# Nanobody variants against a Caulobacter HicB-like antitoxin

The target was the HicB-like antitoxin of toxin-antitoxin system domain-containing protein from Caulobacter.

Target sequence: MIRRRNYRIVLKTLSVEDGGGYLATVPDLPGCMSDGATEAEVLTNIEDAIAQWIDHALSEGRKIPEPDRHYRYGT

Starting nanobody, numbered sequentially along the chain: EVQLVESGGGLVQAGGSLRLFCAASGFTVSDNQISWLRQAPGKRREWVALIASAGAKLYADSVKDRFTISRDNAKNTVSLQMNSLKPEDTAIYFCARLPGYGDPEIDSDYDYWGQGTQVTVSS

Predicted starting complex, target first:
Amino acid sequence: MIRRRNYRIVLKTLSVEDGGGYLATVPDLPGCMSDGATEAEVLTNIEDAIAQWIDHALSEGRKIPEPDRHYRYGT
Amino acid sequence: EVQLVESGGGLVQAGGSLRLFCAASGFTVSDNQISWLRQAPGKRREWVALIASAGAKLYADSVKDRFTISRDNAKNTVSLQMNSLKPEDTAIYFCARLPGYGDPEIDSDYDYWGQGTQVTVSS
Repeated sequence: MIRRRNYRIVLKTLSVEDGGGYLATVPDLPGCMSDGATEAEVLTNIEDAIAQWIDHALSEGRKIPEPDRHYRYGT
Repeated sequence: EVQLVESGGGLVQAGGSLRLFCAASGFTVSDNQISWLRQAPGKRREWVALIASAGAKLYADSVKDRFTISRDNAKNTVSLQMNSLKPEDTAIYFCARLPGYGDPEIDSDYDYWGQGTQVTVSS
């Protein structure tokens, strides 16, 4: 499991039918996602997506969700 | 100027197939996230499928394995192949662009919409 500044990132590979490559989502930030052709690309892209999500939420005066400190990481 | 124009809607019998097209202008579809959404009479608009900038394809559970989203970068279009159509697929279908910070299931997160194309599936 990969963690960027306390947010859990869920990474999965996509079948050829689903476009191939990788999809990253951030469970604590609703709608925050990115894709990439390689693992390195998607991990870079999701860091940018997190930053954009946070900037957008702040621009709207919304509270930024805290990472789940008591969340158990997947097995 | 950003525009999205849907086409390909029509009347089809249950079990049939139909292909929708979304022509984009003013931006490059391969640099953006594009969704199909639909609105049945008397219902809220619902997300159907999304194609992300690197080509990832996501589908609502209700259409998974029956619908296929794809993109033609040379024609700057996104399409939706709909197979095994059911009467409950009857709706106005919209294509829309989702900014990188947007949630595909939230209508207000889309920044540009097409006018919609009607799909009617008869039993």

All structures and outcomes described here were predicted by computation at the binding interface, not measured.

## The CDR2 loop

The first variant combined Ser53Asp and Ala54Asp, and its predicted affinity was far lower than that of the starting design, the initial reference. Binder Ser53 had only grazed target Asp35, while Ala54 had formed a backbone hydrogen bond to that aspartate and rested against it and Gly36. The variant could not be placed reliably on the target, possibly because Asp35 repelled the added negative charges.

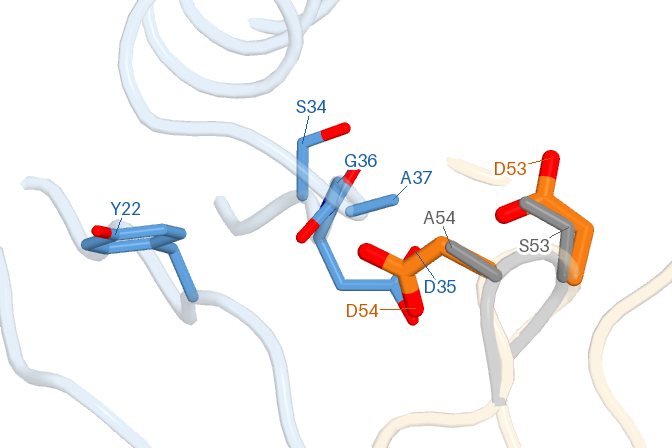
Ser53Asp and Ala54Asp laid onto the reference pose near target Asp35 and Gly36, with old side chains in gray, new ones in orange and target residues in blue. Each close-up shows one of several predicted models, with close polar atoms joined by dashes; some don't hold up in repeat predictions, and the text doesn't count them.

Gly55Asn left predicted affinity essentially unchanged and was not retained. Asparagine kept the glycine's backbone hydrogen bond to target Asp35 without adding a contact. Elsewhere, binder Leu58 lost touch with target Leu23.

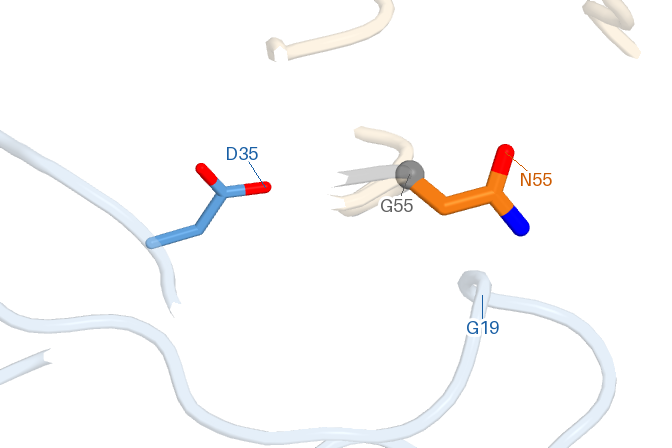
Gly55Asn beside target Gly19 and Asp35.

With Ala52Leu, predicted affinity was far higher, and this variant became the reference. Alanine had touched only target Asp35, whereas leucine also reached Met33 on the same strand. Hydrophobic packing against the methionine probably explained the gain, which came even though binder Leu50 lost contact with target Met33, and binder Leu58 with target Leu23.

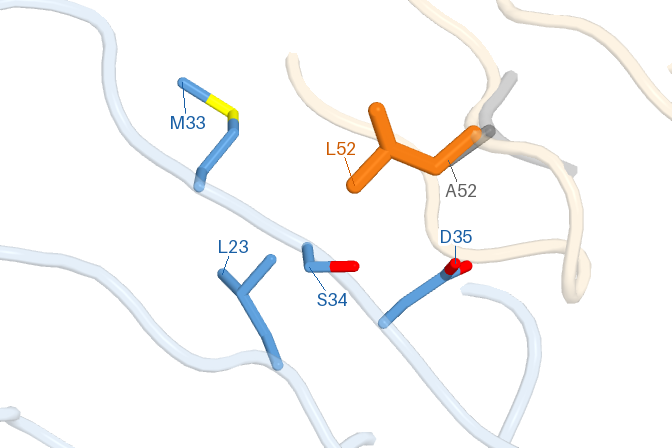
Ala52Leu with target Leu23, Met33, Ser34 and Asp35.

## CDR2 and the CDR3 contacts

Pairing Leu58Ile with Asp103Leu lowered predicted affinity. Binder Ile58 kept the contact with target Met33 and added Leu23, while binder Leu52 gained target Ser34. The new Leu103 lay against target Gly31, as the aspartate had. These contacts did not explain the decline, and neither replacement could be singled out.

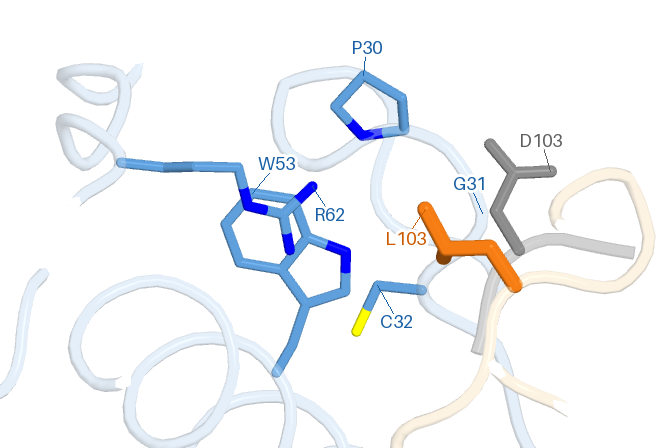
Asp103Leu near target Pro30, Gly31, Trp53 and Arg62.

The variant carrying Ser53Pro and Tyr59Asn had higher predicted affinity, and both replacements passed into the reference. Proline, like serine, only brushed target Asp35, and asparagine gave up the tyrosine's marginal contact with target Debye-range neighbour Asp18. Binder Leu52 gained target Ser34. Because proline restricts the backbone, it may have steadied the loop in a suitable shape.

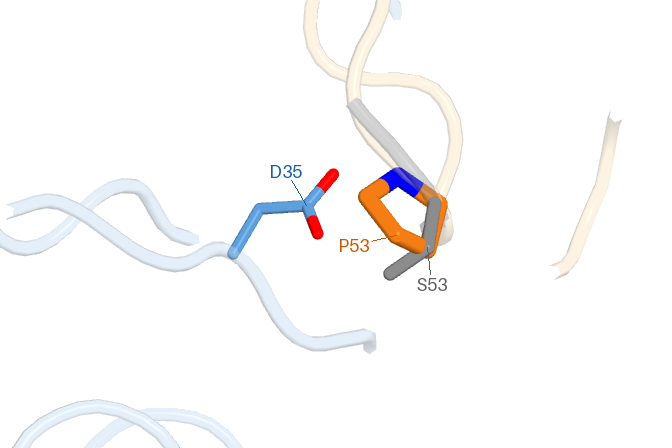
Ser53Pro beside target Asp35.

Leu52His together with Pro53Lys gave a far lower predicted affinity. In the reference, binder Leu52 had covered target Met33, Ser34 and Asp35, with Pro53 at the edge of Asp35. No dependable binding arrangement emerged for the variant, so a poor fit of the more polar histidine against Met33 remained a conjecture.

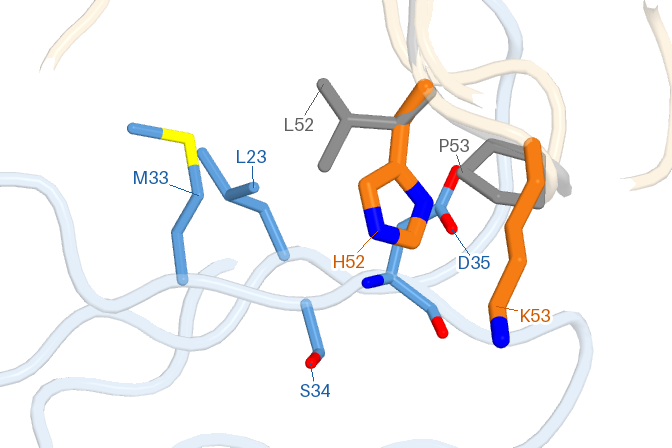
Leu52His and Pro53Lys laid onto the reference pose near target Met33, Ser34 and Asp35.

In CDR3, Gly100Ser and Tyr101Asn lowered predicted affinity sharply. Serine formed a hydrogen bond to target Gln52, where glycine had made no lasting contact. Asparagine still met target Gln52 and His56, as tyrosine had, and binder Leu52 lost target Ser34. A small amide plausibly covered these helical residues less well than an aromatic ring, although the two replacements were not separated.

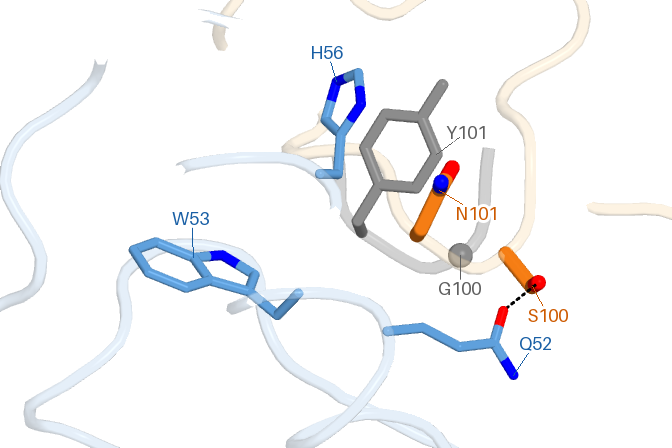
Gly100Ser and Tyr101Asn with target Gln52, Trp53 and His56.

Predicted affinity held about level with Pro53Lys and Ala54Gln, so the reference stood. Lysine stayed at the margin of target Asp35, and glutamine preserved the alanine's backbone hydrogen bond to Asp35 and its packing against Asp35 and Gly36. Both positions apparently had room for a long polar side chain. Binder Leu52 again lost target Ser34, suggesting that this contact mattered little.

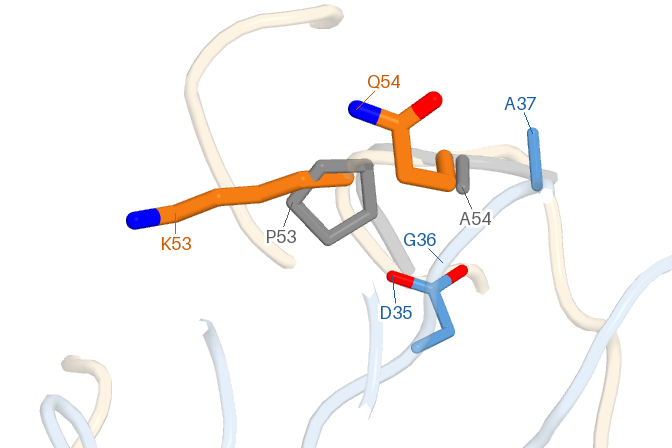
Pro53Lys and Ala54Gln near target Asp35, Gly36 and Ala37.

When Leu52Ala was combined with Lys57Arg, predicted affinity was far lower. Alanine retained only target Asp35, giving up Met33 and Ser34. Arginine kept the lysine's packing and backbone-to-backbone hydrogen bond with target Asp18, and added a hydrogen bond to the backbone of target Glu17. Given the earlier effect of Ala52Leu alone, removal of the leucine was the likelier cause.

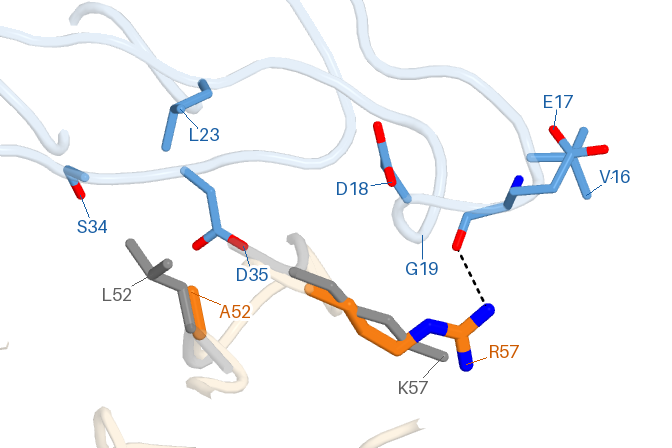
Leu52Ala and Lys57Arg with target Glu17, Asp18, Ser34 and Asp35.

Gly100Pro made no appreciable difference to predicted affinity and was set aside. Proline settled against target Gln52, where glycine had lacked a stable partner, but this extra contact evidently offered little by itself.

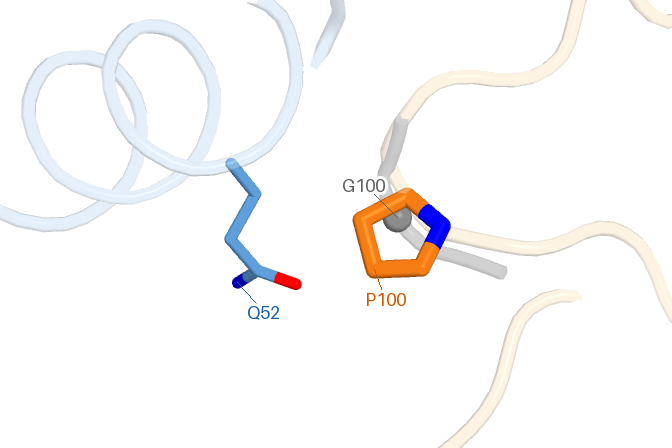
Gly100Pro beside target Gln52.

For Ala54Met with Asp103Ser, predicted affinity fell far below that of the reference. Methionine reproduced the alanine's contacts with target Asp35 and Gly36. Binder Asp103 had lain against target Pro30 and Gly31, and serine exchanged that packing for a hydrogen bond to the Pro30 backbone. Since position 54 had accepted glutamine, loss of the aspartate seemed the more probable cause, though methionine was not excluded.

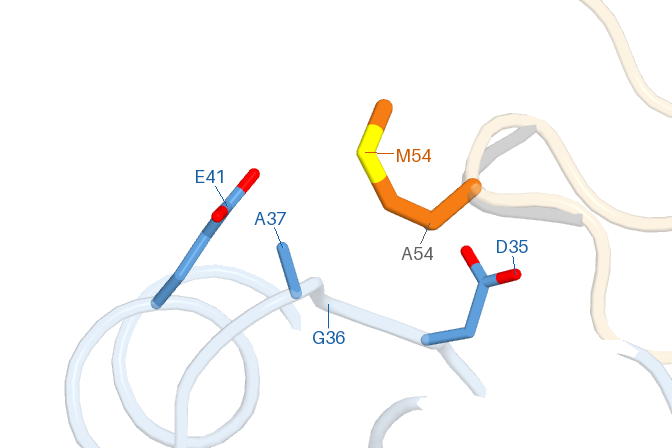
Ala54Met near target Asp35, Gly36, Ala37 and Glu41.

## Around target Met33, Asp35 and Asp18

Leu52Gly and Pro53Lys together produced a much lower predicted affinity. Glycine lost the leucine's packing along target Met33, Ser34 and Asp35, keeping only a faint contact with Asp35. Binder Lys53 gained a backbone hydrogen bond to that aspartate. As this lysine had been tolerated in another variant, the missing leucine probably accounted for the loss.

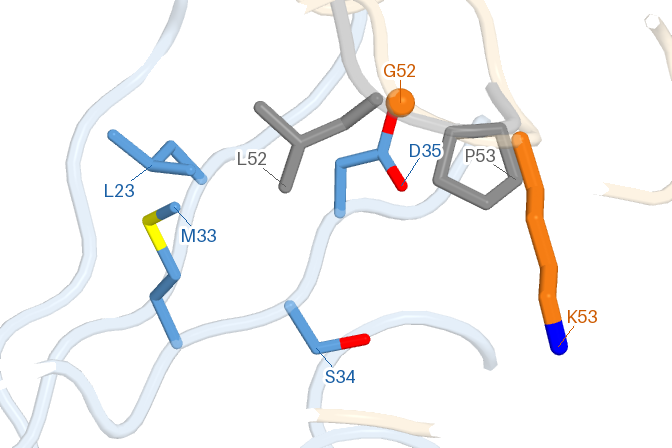
Leu52Gly and Pro53Lys with target Leu23, Met33, Ser34 and Asp35.

The combination of Ala56Arg and Asp103Val left predicted affinity far lower. Binder Ala56 had sat against target Asp35 and hydrogen-bonded to it through the backbone, while binder Asp103 had met target Pro30 and Gly31. The variant's placement was too uncertain to assign new contacts. Crowding by the bulky arginine, loss of the aspartate, or both could have been responsible.

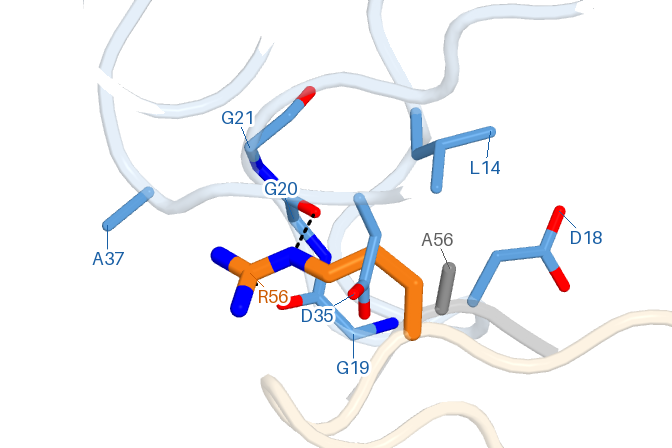
Ala56Arg near target Leu14, Asp18, Gly19 and Asp35.

After Asn59Tyr, predicted affinity was about the same, and the reference kept asparagine. The restored tyrosine skimmed target Asp18, whereas asparagine had no consistent contact. This indifference pointed to Ser53Pro as the source of the earlier gain from Ser53Pro with Tyr59Asn.

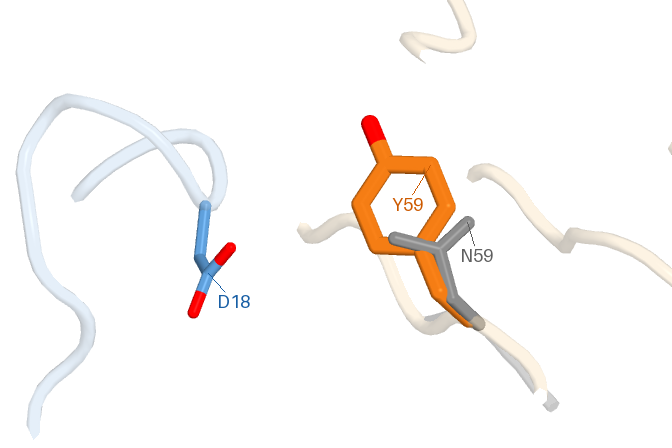
Asn59Tyr beside target Asp18.

Leu52Gly alone lowered predicted affinity greatly. Packing across target Met33, Ser34 and Asp35 shrank to a glancing contact with Asp35, and a new salt bridge between binder Asp109 and target Arg62 did not compensate. With no accompanying replacement, the loss could be assigned to position 52.

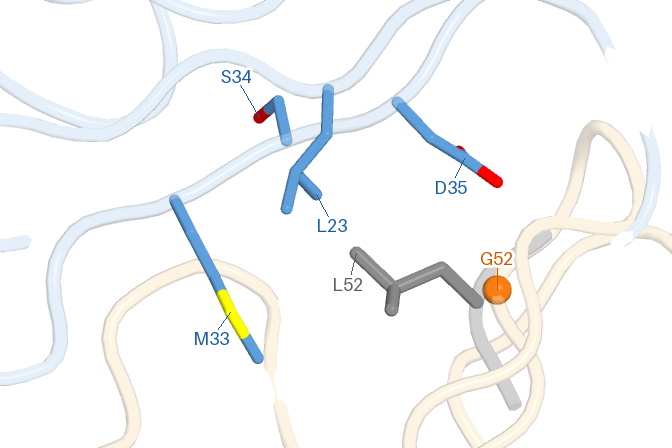
Leu52Gly with target Leu23, Met33, Ser34 and Asp35.

## The CDR3 loop

Gly100Pro combined with Pro104Arg gave higher predicted affinity, and the variant became the reference. Binder Pro100 again gained contact with target Gln52, while Arg104 scarcely reached target Met33, against which Pro104 had packed. Because Gly100Pro alone had been neutral, the gain appeared to require Pro104Arg, by itself or in concert with the new proline. The contacts did not show why.

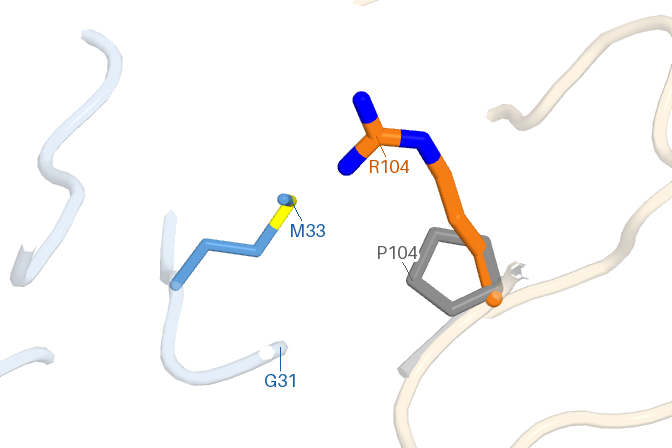
Pro104Arg near target Gly31 and Met33.

## What the predictions favored

This last reference was the best design overall. It carried Ala52Leu, Ser53Pro, Tyr59Asn, Gly100Pro and Pro104Arg, had a confidently modelled interface, and stood far above the start in predicted affinity.

Final sequence: EVQLVESGGGLVQAGGSLRLFCAASGFTVSDNQISWLRQAPGKRREWVALILPAGAKLNADSVKDRFTISRDNAKNTVSLQMNSLKPEDTAIYFCARLPPYGDREIDSDYDYWGQGTQVTVSS

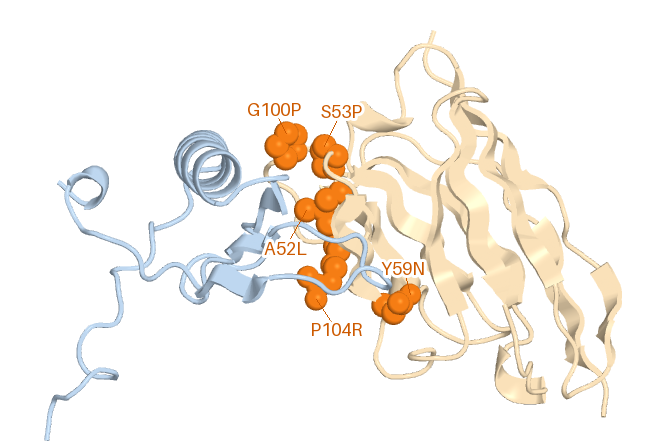
The whole final complex, with the target in pale blue, the binder in pale orange and side chains that differ from the start as orange spheres.

Most clearly, the predictions favored leucine at binder position 52, laying a hydrophobic side chain along the target strand from Met33 to Asp35. Binder residues 54 to 56 held target Asp35 through backbone hydrogen bonds, for which small side chains sufficed. Binder Lys57 paired with the backbone of target Asp18, and binder Leu58 lay against target Met33. Proline appeared preferable to serine at binder position 53, although lysine was tolerated alongside Gln54, and position 59 accepted tyrosine or asparagine.

In CDR3, the predictions favored aromatic Tyr101 against target His56, acidic Asp103 beside target Gly31, and Arg104 together with Pro100, though each preference rested on paired replacements. They argued against glycine or alanine at binder position 52. Less certainly, they disfavored histidine there, aspartates at 53 and 54 near target Asp35, a bulky arginine at 56, and removal of Tyr101 or Asp103. An added hydrogen bond or salt bridge never made up for losing Leu52.